# Antibody swaps against an XRE family transcriptional regulator

The target is an XRE family transcriptional regulator from Chlamydiota: MAKKDERRKNPILIEFAKKVRSRRYELGLTQEKLAEIAEFHVNFIGGIERATRNPSLISIVKLASALKINLRDLIPFK

The starting antibody Fv, numbered sequentially along each chain: VH: QVQLQQSGDDLVKPGASVKLSCKASGYTFTTYNLDWIKQRPGQGLEWIGRIVLELDLIYYNEIFKGKATLTVDISSSTAYIQLSSLSSEDSAVYFCARLRILVASFDYWGQGTSVTVSS VL: DIQMTQSPASLSASVGETVTITCRTSGDEDPLVAWYQQKQGKSPQLLVYNTDDLADGVPSRFSGSGSVTQYTLKISSLQPEDFGNYYCQHFGPGSLTFGGGTKVEIK

All structures and binding effects here are computational predictions, with no experimental measurement behind them.

## Trial 1: heavy L102H and light P93V

Heavy L102H with light P93V is inferior to the starting sequence by the score. In the parent, heavy L102 in CDR-H3 nestles among target K19, R23, I69 and D73, its backbone hydrogen-bonding to S22 and E26, while light P93 rests on target Y25. The variant cannot be placed reliably, so its contacts offer no explanation.

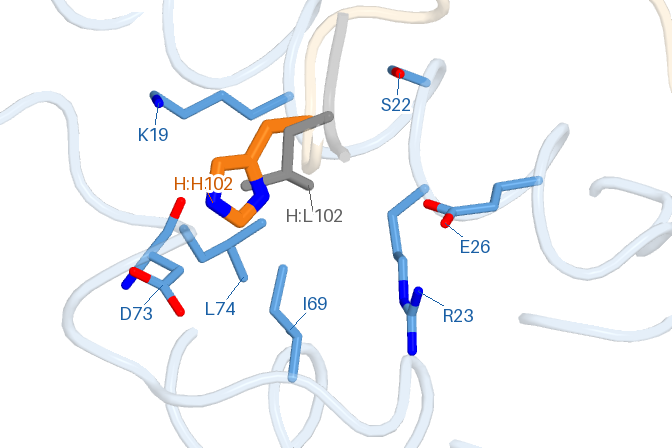
Heavy L102H near target K19, R23, I69 and D73, with the old side chain gray, the new one orange and target residues blue. Only one of the repeated predictions is pictured each time, with dashes for its possible hydrogen bonds; the discussion ignores those that don't recur across predictions.

## Trial 2: heavy R50Q and light L32V

Swapping in heavy R50Q and light L32V is predicted to impair binding. Heavy R50 only grazes target Y25 and E26, whereas light L32 lies across target R21, S22 and Y25. A shorter valine might not span that patch, but the variant's placement is too uncertain to tell.

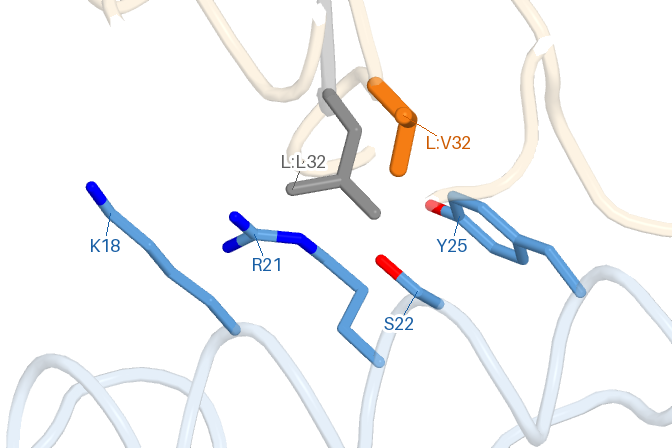
Light L32V beside target K18, R21, S22 and Y25.

## Trial 3: heavy R100G and light G92R

Heavy R100G with light G92R is far superior by the score and becomes the parent sequence. Before and after, heavy 100 merely brushes target E26, and light 92 target Y25.

The changes lie elsewhere. Heavy L99 now meets target E26, heavy I101 meets target I69, and the heavy A104 backbone hydrogen-bonds to E26. Heavy E54 loses its salt bridge to target R23, and light D30 its backbone bond to target R21. Glycine may let CDR-H3 settle differently, though neither swap is tested alone.

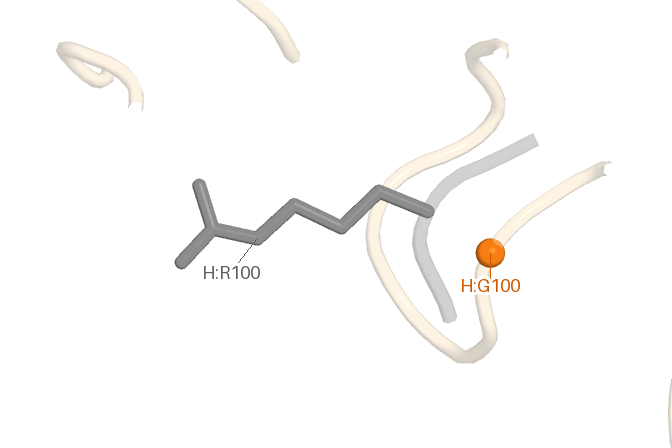
Heavy R100G, with no target residue near enough to draw.

## Trial 4: heavy L102R and light P31W

Together, heavy L102R and light P31W are predicted to impair binding severely. Arginine would bring positive charge toward target K19 and R23, and tryptophan adds bulk where light P31 hardly reaches target Y25. Both are plausible liabilities, but no dependable model of this complex emerges.

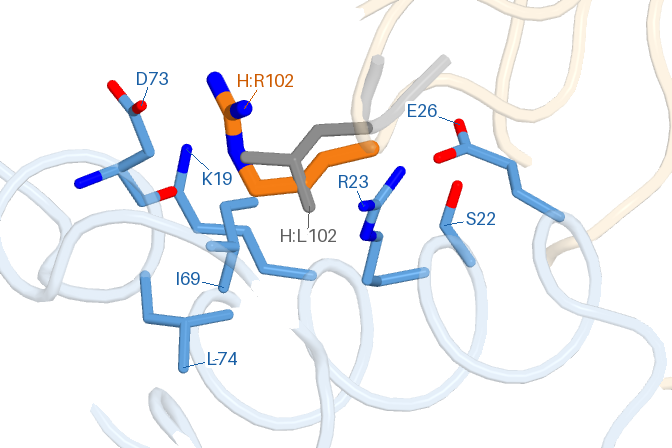
Heavy L102R among target K19, R23, I69 and D73.

## Trial 5: heavy Y59N and heavy L99R

With heavy Y59N and L99R, the design is far inferior by the score. Heavy Y59 covers target G28 and hydrogen-bonds to the backbone of L27 and G28; asparagine keeps none of this. Heavy R99 forms a salt bridge with target E26, but heavy L102 loses its backbone bond to that glutamate and heavy I101 leaves target I69. The added charge pairing apparently cannot offset these losses.

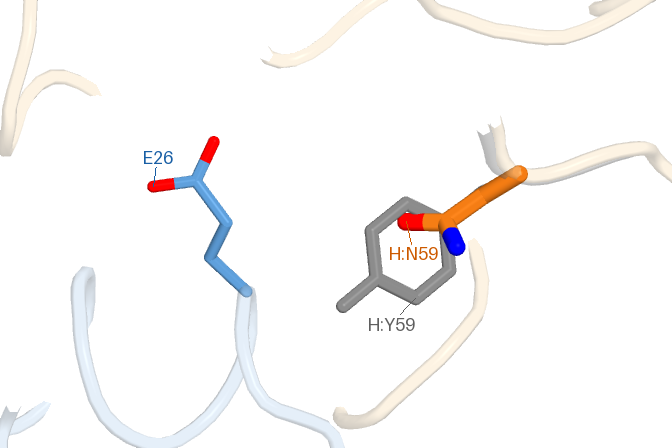
Heavy Y59N near target E26, with the old binder laid onto the new pose.

## Trial 6: heavy L102I and light D30F

The pairing of heavy L102I and light D30F is predicted to impair binding. Isoleucine keeps leucine's side-chain neighbours but loses the backbone bond to target S22, and heavy I101 slips off target I69. Branching near the backbone may constrain the loop. Light F30 leans on target R21, giving up aspartate's salt bridge there and its backbone bond to target Y25.

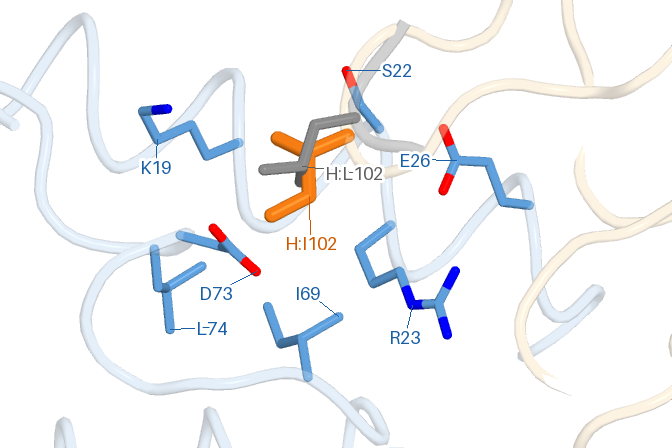
Heavy L102I with target K19, S22, R23, E26, I69 and D73.

## Trial 7: heavy L102D and light F91L

By the score, heavy L102D with light F91L is inferior to the parent sequence. The aspartate forms a salt bridge with target K19 but surrenders leucine's packing and its backbone bonds to target S22 and E26. Light L91 retains target Y25 and loses E26. Charge pairing may be a poor exchange for those backbone bonds.

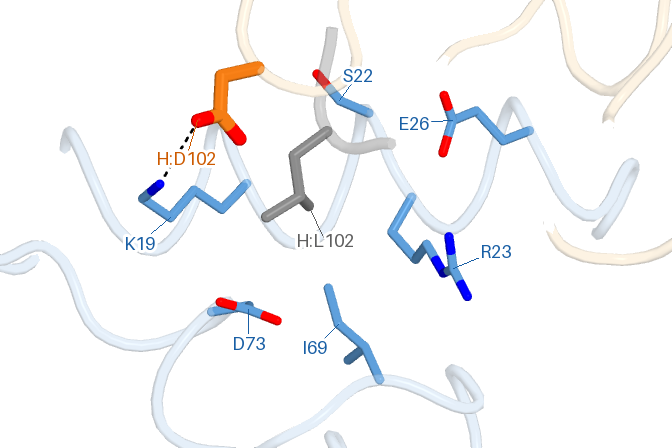
Heavy L102D near target K19, S22, R23 and E26.

## Trial 8: heavy L55F and heavy L102R

Combining heavy L55F and L102R gives a design far inferior by the score. Heavy L55, in CDR-H2, normally sits against target L27 and K68, but this variant has no trustworthy placement. Both designs carrying heavy R102 fare this way, which casts suspicion on the arginine without isolating it.

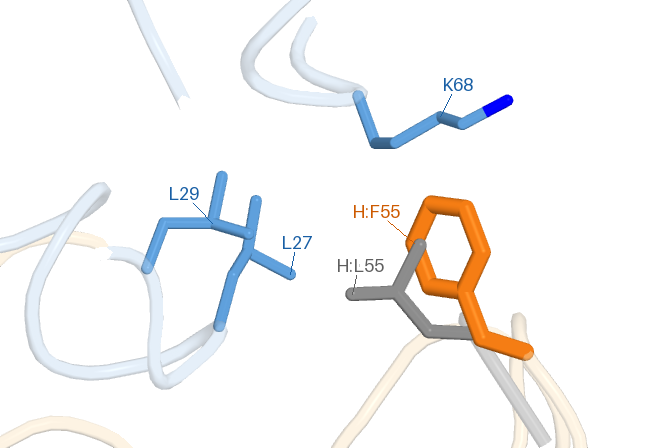
Heavy L55F near target L27, L29 and K68, with the variant laid onto the earlier design's pose.

## Trial 9: heavy L55F and heavy I101Y

Heavy L55F, now alongside heavy I101Y, is predicted to impair binding. Heavy F55 adds target L29 to its neighbours, and heavy Y101 extends beyond target I69 to R23 and D73, hydrogen-bonding to the last. However, heavy L102 loses target I69 and its backbone bond to S22. The tyrosine may gain its contacts at its neighbour's expense.

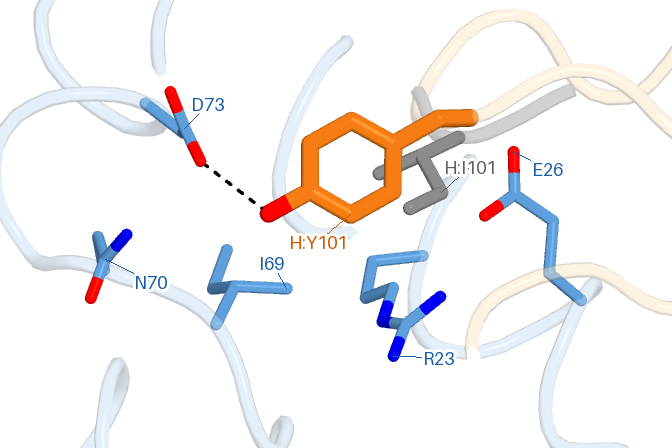
Heavy I101Y beside target R23, I69 and D73.

## Trial 10: heavy L55Y and light D30T

Heavy L55Y with light D30T leaves predicted binding about unchanged, and the parent sequence stays. Heavy Y55 keeps target L27 and K68, reaches I37 and hydrogen-bonds to the A66 backbone. Light T30 gives up the salt bridge to target R21 and the backbone bond to Y25. Gain and loss may cancel, or both may matter little.

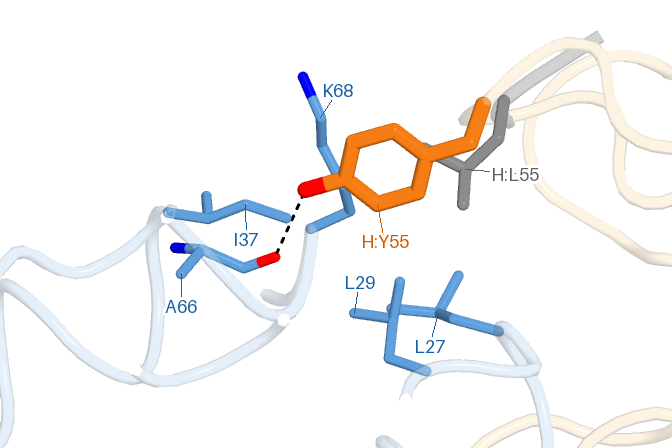
Heavy L55Y among target L27, I37, A66 and K68.

## Trial 11: heavy L102G and light F91A

Heavy L102G and light F91A are predicted to improve binding, and both enter the parent sequence. Glycine sheds all of leucine's packing and the bond to target S22, yet keeps the backbone bond to E26. Light A91 loses the ring's hold on target Y25 and E26.

Meanwhile heavy I101 gains target R23, heavy A104 packs against target S22, and light N50 reaches target K18. Removing bulk perhaps lets the surrounding loops seat better, although the credit cannot be divided between the swaps.

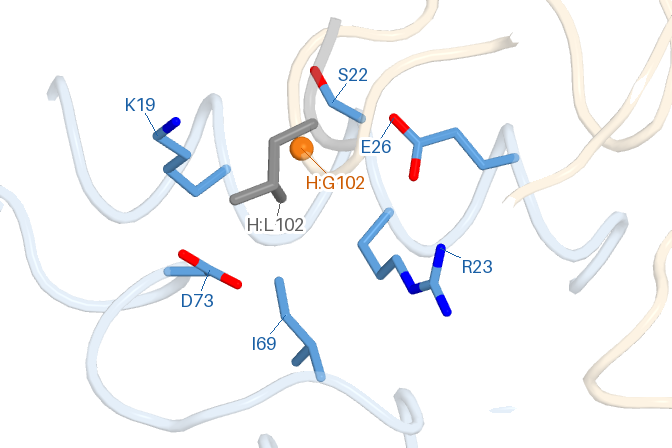
Heavy L102G near target K19, S22, R23 and E26.

## Trial 12: heavy V103D and light D53Y

The variant carrying heavy V103D and light D53Y is inferior by the score. Heavy D103 keeps its backbone bond to target E26 and adds a salt bridge to K19. In CDR-L2, light Y53 trades a salt bridge with target K18 for packing, while light N50 loses that lysine. Despite less acidic crowding near target E15, the weakened polar grip on K18 may be costly.

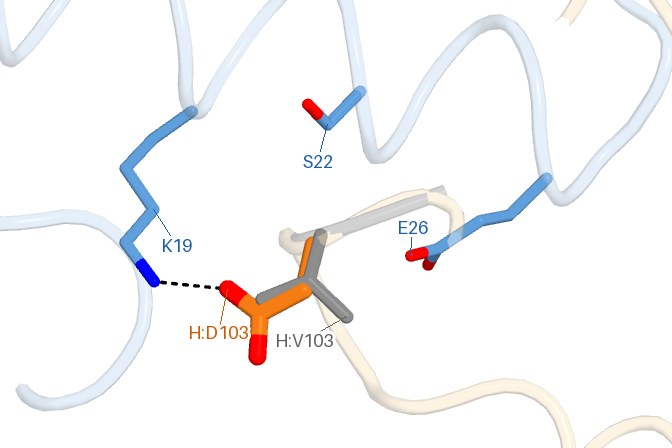
Heavy V103D with target K19, S22 and E26.

## Trial 13: heavy L99Y and heavy G100A

Introducing heavy L99Y and G100A is predicted to impair binding sharply. Heavy Y99 still lies against target E26, and heavy A100 only skims target S22. But the backbones of heavy V103 and A104 both let go of E26, with A104 bonding to S22 instead, and heavy I101 loses target R23. Added bulk at either position probably reshapes the loop.

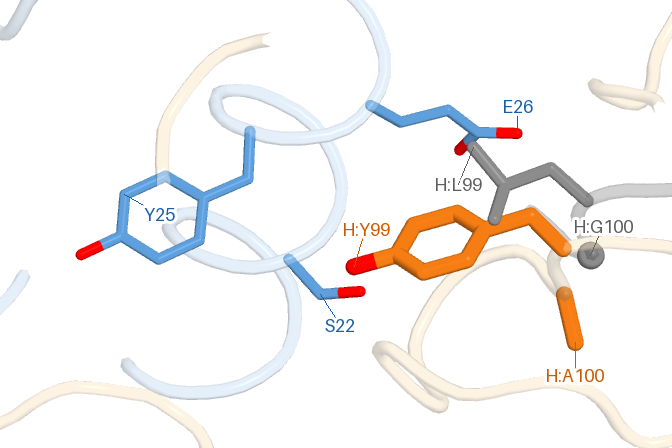
Heavy L99Y and G100A near target S22, Y25 and E26.

## Trial 14: heavy R50Y and heavy L99M

Heavy R50Y plus L99M is level with the parent sequence by the score, and neither is kept. Methionine, flexible and nonpolar, takes over leucine's contact with target E26. Heavy Y50 hydrogen-bonds to the backbone of target Y25 and E26, which arginine scarcely reaches. The contacts do not explain why this brings no gain.

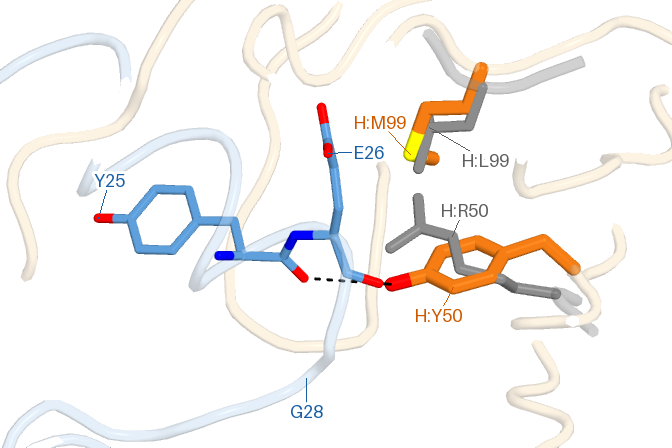
Heavy R50Y and L99M beside target Y25, E26 and G28.

## Trial 15: heavy E54V and light D53N

With heavy E54V and light D53N, the design is superior by the score and takes over as the parent sequence. Light D53 pairs with target K18 but sits close to the like-charged E15; neutral asparagine hydrogen-bonds to both, plausibly easing repulsion while staying polar. Heavy V54 lies against target K68 as the glutamate did, and heavy Y59 gains packing with target L27. Either swap could contribute.

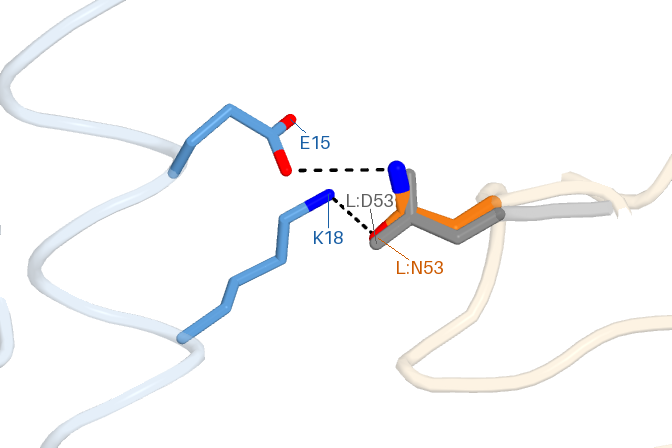
Light D53N with target E15 and K18.

## Trial 16: heavy I101W and light P93V

Heavy I101W with light P93V makes little difference to predicted binding, so the parent sequence stands. Heavy W101 keeps target I69, exchanges R23 for D73 and forms a backbone bond to K19. Light V93 adds target L29 to proline's contacts with Y25 and G28. Both sites seem to tolerate these nonpolar replacements without profiting.

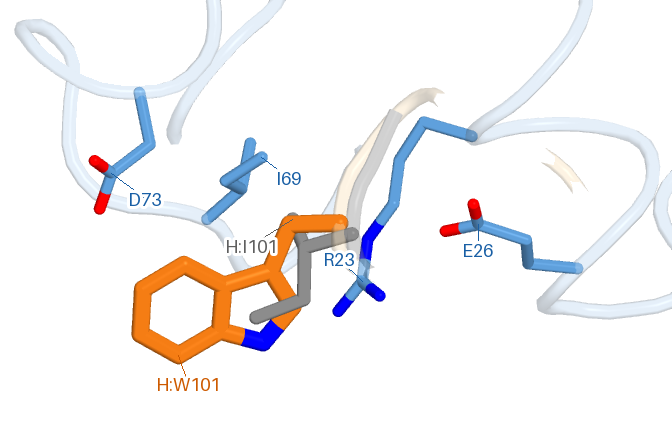
Heavy I101W near target R23, I69 and D73.

## The resulting design

The best design comes from trial 15 and carries heavy E54V, R100G and L102G with light D53N, F91A and G92R. It is far superior to the start by the score, and its interface is modelled with confidence.

Its sequence is: VH: QVQLQQSGDDLVKPGASVKLSCKASGYTFTTYNLDWIKQRPGQGLEWIGRIVLVLDLIYYNEIFKGKATLTVDISSSTAYIQLSSLSSEDSAVYFCARLGIGVASFDYWGQGTSVTVSS VL: DIQMTQSPASLSASVGETVTITCRTSGDEDPLVAWYQQKQGKSPQLLVYNTDNLADGVPSRFSGSGSVTQYTLKISSLQPEDFGNYYCQHARPGSLTFGGGTKVEIK

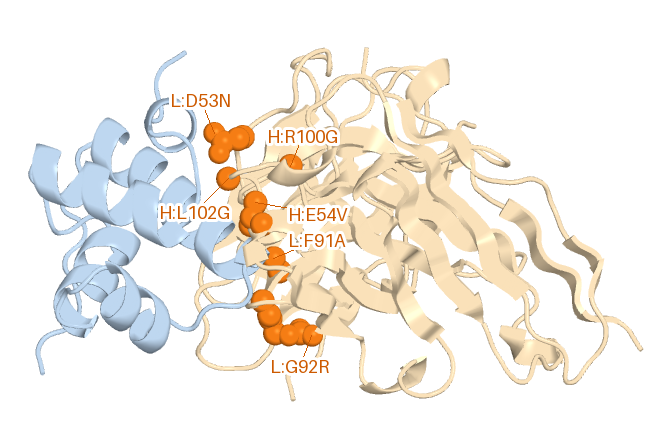
The whole final complex, target pale blue and binder pale orange, with side chains that differ from the start as orange spheres.

## What this target wants

The predictions favor a CDR-H3 that offers its backbone to target E26, through heavy G102, V103 and A104. Glycines at heavy 100 and 102 accompany improvements, though each arrives with a light-chain partner. Nonpolar side chains suit heavy 99, against E26, and heavy 101, against target R23 and I69.

Around this centre, the models favor tyrosine at heavy 59 over target L27 and G28, nonpolar heavy V54 and L55 beside target K68, and light L32 and P93 against target Y25. Light D30 pairs with target R21 and light D52 with K18, while a neutral amide at light 53 suits the mixed charges of target E15 and K18.

The predictions disfavor arginine at heavy 102, added bulk at heavy 99 and 100 together, and new salt bridges that come at the cost of backbone bonds to target E26. Extra contacts alone do not reliably improve predicted binding.